Student: The target is a GntR family transcriptional regulator from Acetobacteraceae, or possibly one domain of it: MSNATERAYQAIRQKIMDGSFPPGSPLREEMLAAEIGVSRTPVRDALRRLLADGLVESTRNYGTFVTEITGDDLHEVYHLRAMLEGYAARRAAQRITAEELAELGRLADEMENMEGPAEARIARFSTLNRDFHLTIVRAARSRRLEGMLGWVLQVPLVLLKQYRMQEWVNIERSNRQHREIIEALAAHNAEWAGLLVSAHLNATRPAALIAEAEAKAS

The starting minibinder is: DDDDDASVSARLALLIAALILRAMEEFEDGNDEAAAAILDMVEEILARLRERFRRRARRGGSTSLKNRFTKVFDNAIDDFRAALEDDEDDDDDD

Structure prediction before any mutation:
Amino acid sequence: MSNATERAYQAIRQKIMDGSFPPGSPLREEMLAAEIGVSRTPVRDALRRLLADGLVESTRNYGTFVTEITGDDLHEVYHLRAMLEGYAARRAAQRITAEELAELGRLADEMENMEGPAEARIARFSTLNRDFHLTIVRAARSRRLEGMLGWVLQVPLVLLKQYRMQEWVNIERSNRQHREIIEALAAHNAEWAGLLVSAHLNATRPAALIAEAEAKAS
Amino acid sequence: DDDDDASVSARLALLIAALILRAMEEFEDGNDEAAAAILDMVEEILARLRERFRRRARRGGSTSLKNRFTKVFDNAIDDFRAALEDDEDDDDDD
Repeated sequence: MSNATERAYQAIRQKIMDGSFPPGSPLREEMLAAEIGVSRTPVRDALRRLLADGLVESTRNYGTFVTEITGDDLHEVYHLRAMLEGYAARRAAQRITAEELAELGRLADEMENMEGPAEARIARFSTLNRDFHLTIVRAARSRRLEGMLGWVLQVPLVLLKQYRMQEWVNIERSNRQHREIIEALAAHNAEWAGLLVSAHLNATRPAALIAEAEAKAS
Repeated sequence: DDDDDASVSARLALLIAALILRAMEEFEDGNDEAAAAILDMVEEILARLRERFRRRARRGGSTSLKNRFTKVFDNAIDDFRAALEDDEDDDDDD
């Protein structure tokens, strides 16, 4: 990535993260280029990268916008994740290689040994946790599952930035659950692995999502 | 209104996911006609889900993760349909 593209990427990302560009707000290439002090091409490339990260969305008629996730979206996403990733774990248990198990172990070690302030640890945890789940999904050996889940696995990064997830992420519980999942996968026990992954996702649902669901039910 | 619509949308998305998983199981078992029939049901339900998202968009709602989810389901269904066609071609080698 060019230096100008990297500068544009980081500048736009920072404004999304600190709320200067609120959820749903438009991101216009010409205005961004002028503000950042680069031409439009590196801005376009930066927005393409942000789109791949899930931090922005693009529509044919309306351009590029900061991604917005509602409480109902979160509820739906986590239910779908629990179902689809649980099924992926069942398939992965029958197909996972020793190399893939070692990779899961490495990721679990890193998540257990993070240092620094809480916000930095949670941001790093979100990235490592995504890679952990993605490794399991890839071990399922199904393009259809990867297609359905590849996008949804970006949701934790958006939640971290939009809802300040650090207040309700339980890293210690998640790390214990990761070890149980690895054990079930290493045992090649499909039902056990599937149930553990589904339960893990239900246990990590954000408090804001639960509160909004309860408000709608009353 | 929008709150009720969101609850129905969540149930439809969950149903779509469950049916796609069932279709995958039937396909792996060699039951291509059953898999295709389930995908027909999925497409009908997905059409209802897309219409609910269009209604929200017409009322000025933002692009949401739900719209991206329906696109992901469409792509998965298209890929699945292609896999079913390849399987039928293999069966015609008499």

Where is the site?

Tutor: Mostly on the target's helices. Leu80, Met83, Leu84, Tyr87, Met148 and Trp151 offer nonpolar surface, alongside charged residues such as Asp73, Arg90, Arg143 and Arg144, with Glu57 on a strand. All the structures and changes in binding here are computed, not measured. Each round tries a substitution on the template, the best design so far.

Student: Does binding rise after A76V, in the binder's third helix?

Tutor: Yes, it is predicted to rise. With Ala76, the binder has no reliable placement on the target. Val76 rests against the target's Arg144, Gly147 and Met148, and its extra methyl groups plausibly fill space beside the side-chain-free glycine. Val76 enters the template.

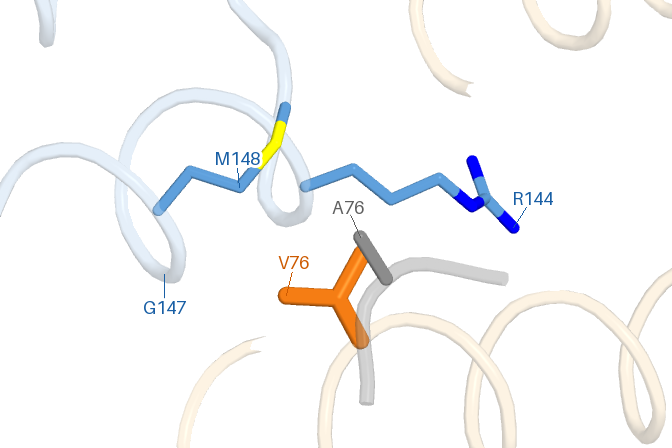
A76V, with the old side chain in gray, the new one in orange and the target's Arg144, Gly147 and Met148 in blue. Each close-up shows one of several predicted models, with close polar atoms joined by dashes; a bond that most other predictions lack is treated as absent in the text.

Student: Suppose R68Y is introduced in the same helix. What happens?

Tutor: Predicted binding improves. The binder's Arg68 only grazes the target's Glu57 and Trp151, whereas Tyr68 lies against Trp151. An aromatic ring may make fuller contact with the tryptophan in this pose. Tyr68 is kept.

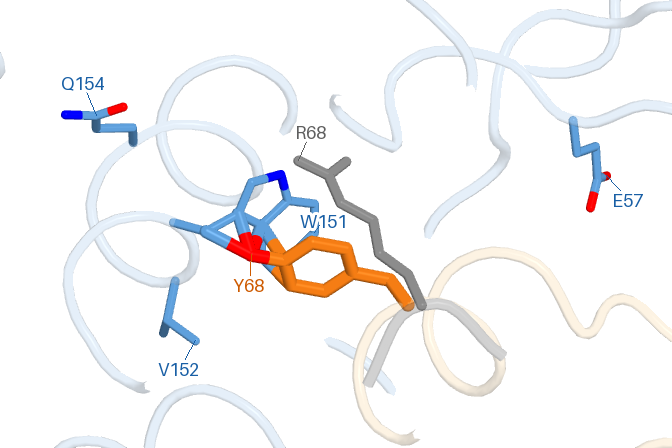
R68Y beside the target's Glu57, Trp151, Val152 and Gln154.

Student: Which direction does affinity move with A13L, in the first helix?

Tutor: Upward, in the prediction, and Leu13 joins the template. Alanine and leucine both merely brush the target's Leu80, so the contacts don't explain the gain.

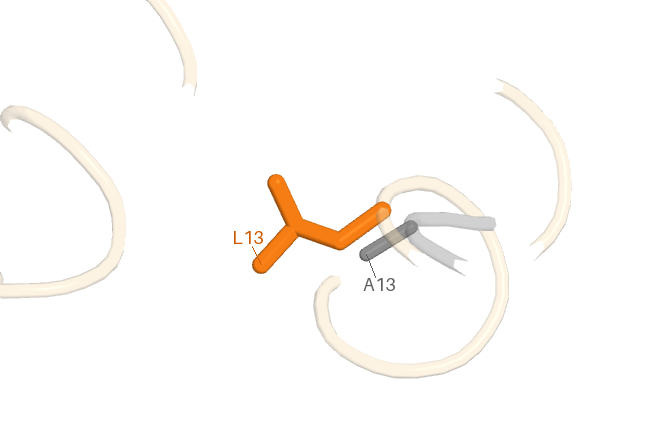
A13L, with no target residue close enough to be drawn.

Student: How would you rate L65M, in the third helix?

Tutor: Most likely neutral for predicted binding. Both side chains lean on the target's Ile69 and Asp73, as one might expect of similarly sized nonpolar residues, though the binder's Phe69 loses contact with the target's Val152. Leu65 stays.

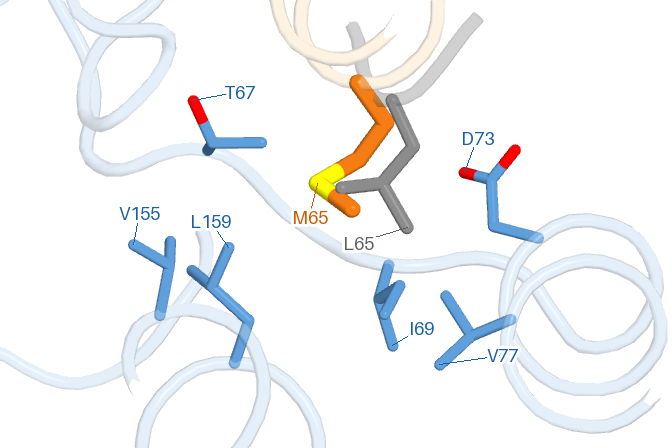
L65M near the target's Thr67, Ile69, Asp73 and Val77.

Student: Does binding rise after S62Q, in the loop before that helix?

Tutor: No, the prediction stays flat. The binder's Ser62 skims the target's Glu57 and Glu68, and Gln62 skims only Glu57. Such light contact seems to leave room for either polar residue. The template keeps serine.

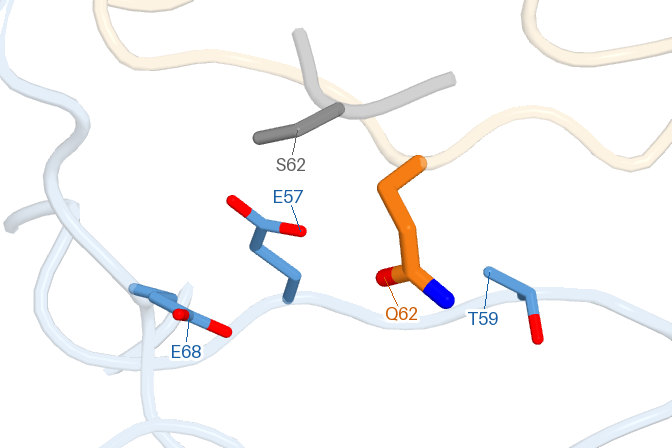
S62Q near the target's Glu57, Thr59 and Glu68.

Student: Suppose S64K goes into the same loop. What then?

Tutor: Binding is expected to weaken. The binder's Ser64 sits against the target's Glu57. Lys64 keeps that contact and reaches the target's Thr67, but forms no salt bridge with the glutamate. Its bulk may be awkward here, with no charge pairing to compensate. It is not carried forward.

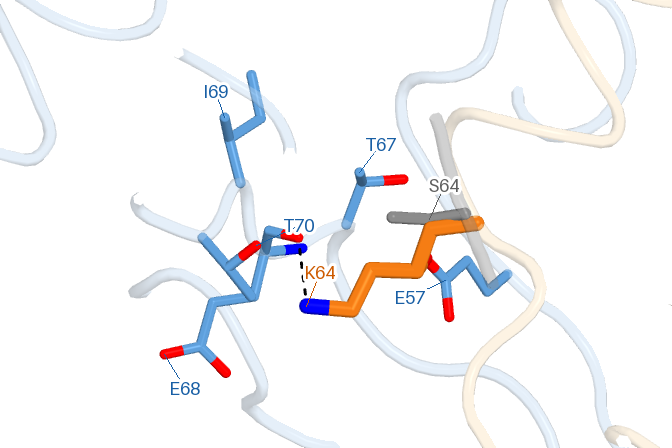
S64K among the target's Glu57, Thr67, Glu68 and Ile69.

Student: Which way does affinity move with E25P, in the first helix?

Tutor: Downward, by the prediction. The binder's Glu25 lies along the target's Tyr87 and forms a salt bridge with Arg90. Pro25 loses the bridge and hardly reaches Tyr87, although the binder's Met24 now meets that ring. Proline also lacks the backbone NH that a helix uses for hydrogen bonding, so lost charge and local distortion could both contribute. Glu25 remains.

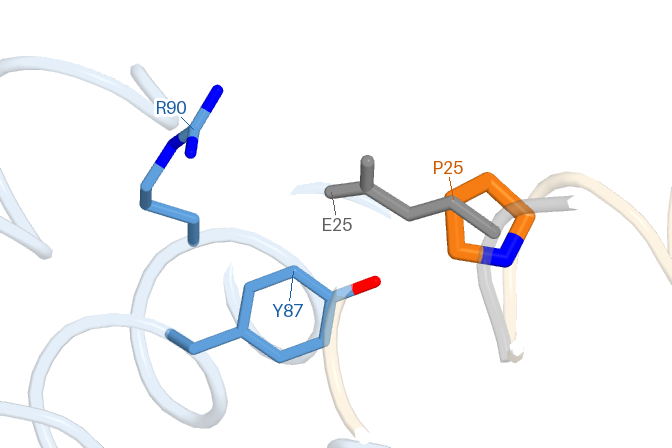
E25P opposite the target's Tyr87 and Arg90.

Student: How do you rate Y68R, which puts arginine back?

Tutor: Neutral, as predicted on this template. The binder's Tyr68 by now touches the target's Ala52, Asp53, Gly54 and Trp151. Arg68 keeps the Trp151 contact and hydrogen-bonds to the backbone of the target's Leu51. The binder's Phe69 also reaches Trp151, while its Ser64 leaves Glu57. These exchanges may balance, so tyrosine's earlier advantage seems to depend on context: the template has since gained Leu13. Tyr68 stays.

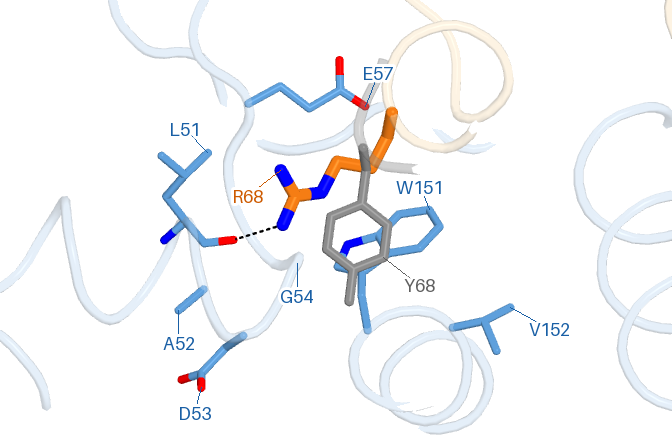
Y68R beside the target's Leu51, Ala52, Asp53, Gly54 and Trp151.

Student: Does binding rise after D79F, in the third helix?

Tutor: No, predicted binding falls sharply. The binder's Asp79 forms salt bridges with the target's Arg143 and Arg144, and with Phe79 the binder's position becomes uncertain altogether. A bulky neutral ring cannot supply the negative charge that these arginines appear to favor. Asp79 is retained.

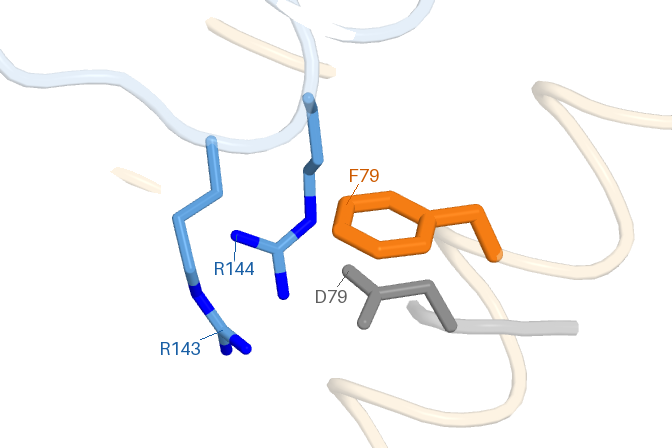
D79F facing the target's Arg143 and Arg144.

Student: Suppose it is D79K instead?

Tutor: Modelled binding again becomes far weaker. The salt bridges vanish, and Lys79 finds no lasting partner on the target. The binder's Val76 loses the target's Arg144, which meets the binder's Phe27 instead. Repulsion is plausible, but since neutral phenylalanine also fares badly, losing the acid is the likelier shared cause. The template is unchanged.

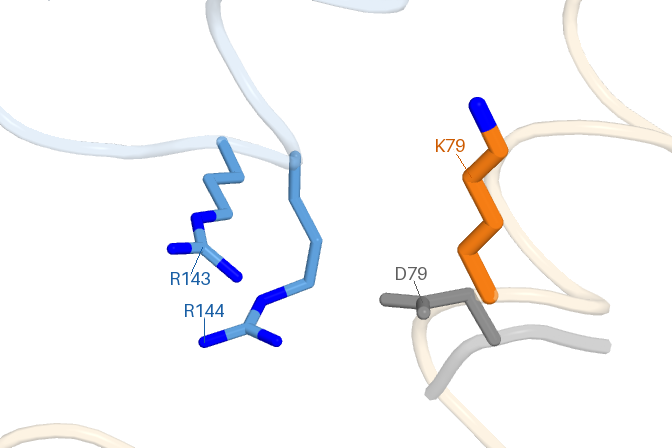
D79K facing the target's Arg143 and Arg144.

Student: Where does affinity go with L21H, in the first helix?

Tutor: Steeply downward, in the prediction. The binder's Leu21 nestles among the target's Met83, Leu84 and Tyr87, while the His21 design has no dependable docked arrangement. A flat, polar ring probably fits this greasy patch poorly, and burying its nitrogens without partners would be costly. Leu21 stays.

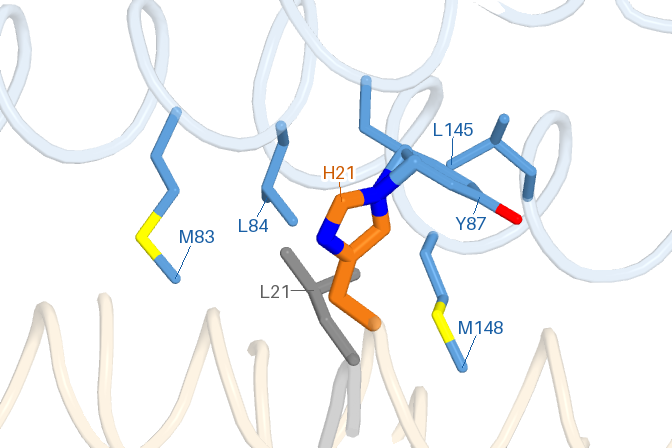
L21H among the target's Met83, Leu84, Tyr87, Leu145 and Met148.

Student: What is your rating of V76Q, in the third helix?

Tutor: Most likely harmful to predicted binding. In this template the binder's Val76 contacts the target's Arg144, whereas Gln76 lies against Gly147 and Met148. The binder's Asp79 loses its bridges to Arg143 and Arg144, and its Leu21 loses the target's Met83. Taken with the first round, this suggests that alanine is too small and glutamine too long or polar to seat the helix well. Valine is kept.

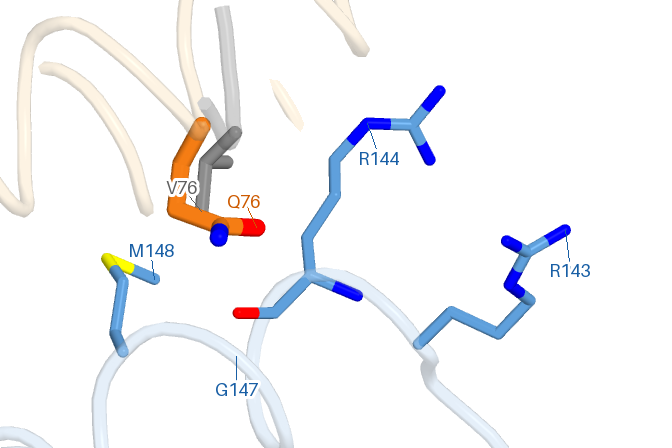
V76Q near the target's Arg143, Arg144, Gly147 and Met148.

Student: Does binding rise after S64G, in the loop?

Tutor: Yes, a rise is predicted. Where the binder's Ser64 simply rests on the target's Glu57, Gly64 hydrogen-bonds to it through its own backbone. The binder's Tyr68 also gains contact with the target's Leu55, and its Lys71 with Asp53. Glycine's small size and flexibility may let the loop settle closer, which fits the poorer result with lysine. Gly64 enters the template.

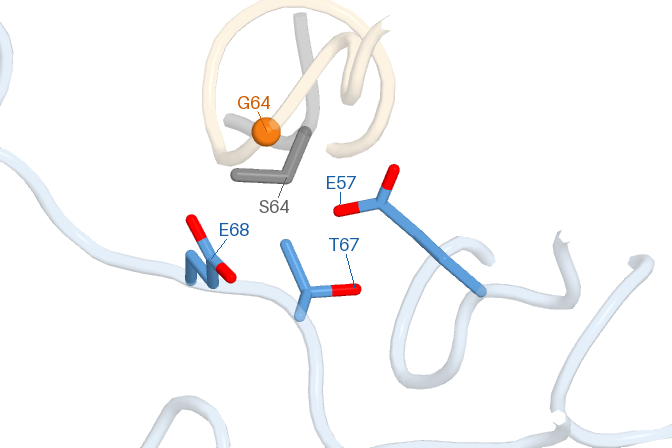
S64G beside the target's Glu57, Thr67 and Glu68.

Student: Suppose A18S is made in the first helix. What follows?

Tutor: Probably little change in modelled binding. Alanine and serine both sit against the target's Met83, so a small side chain seems sufficient. The bond from the binder's Gly64 to the target's Glu57 disappears without an evident penalty, so it may not be the whole reason for glycine's benefit. Ala18 remains.

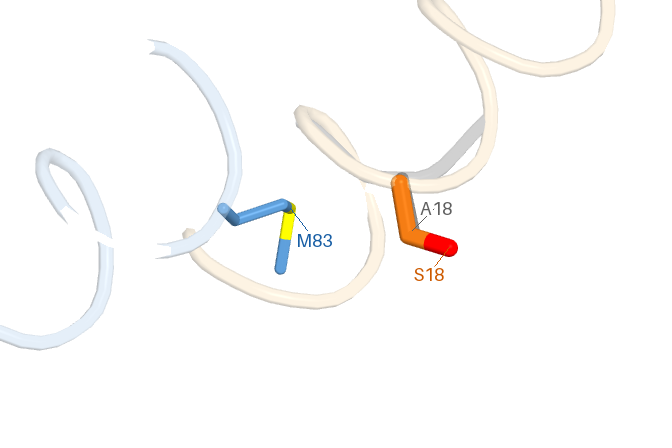
A18S next to the target's Met83.

Student: Which direction does affinity take with F80L, in the third helix?

Tutor: Neither; the prediction stays put. Both residues press against the target's Arg144, suggesting that an aromatic ring is not essential. The binder's Met24 loses the target's Leu145, and its Asp79 loses the bridge to Arg143 while keeping Arg144, with little net effect. Phe80 stays.

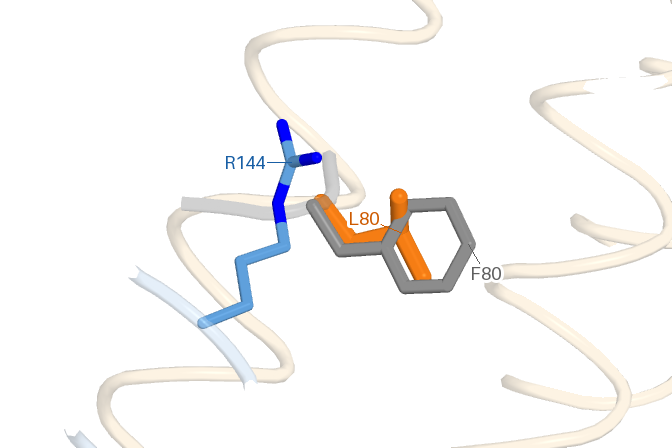
F80L against the target's Arg144.

Student: Which design comes out best overall?

Tutor: The one carrying A13L/S64G/R68Y/A76V, which has a confidently modelled interface and is predicted to bind far better than the start: DDDDDASVSARLLLLIAALILRAMEEFEDGNDEAAAAILDMVEEILARLRERFRRRARRGGSTGLKNYFTKVFDNVIDDFRAALEDDEDDDDDD

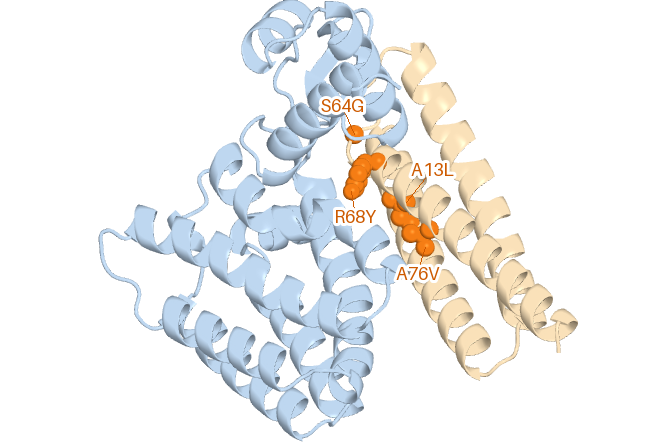
The final complex, with the target in pale blue, the binder in pale orange and the side chains that differ from the start as orange spheres.

Student: So what does this target want from a binder?

Tutor: The predictions favor a nonpolar core flanked by acids. On the binder's first helix, Leu21 fits the target's Met83, Leu84 and Tyr87. On its third, compact, nonpolar Val76 meets the target's Arg144, Gly147 and Met148. The binder's Leu14, Ile20, Met24, Phe69, Val72 and Phe73 extend that core, though none is tested by substitution.

Around the core, the binder's Asp79 pairs with the target's Arg143 and Arg144, and its Glu25 with Arg90. The predictions also favor glycine at binder position 64, beside the target's Glu57, and leucine at 13, for unclear reasons. Binder position 68 lies against the target's Trp151, with tyrosine ahead of arginine in one setting and level in another. Binder positions 18, 62, 65 and 80 tolerate the modest changes tried.

In the binder, the predictions argue most strongly against replacing the acid at 79 or putting histidine at 21, and also against glutamine at 76, proline at 25 and lysine at 64.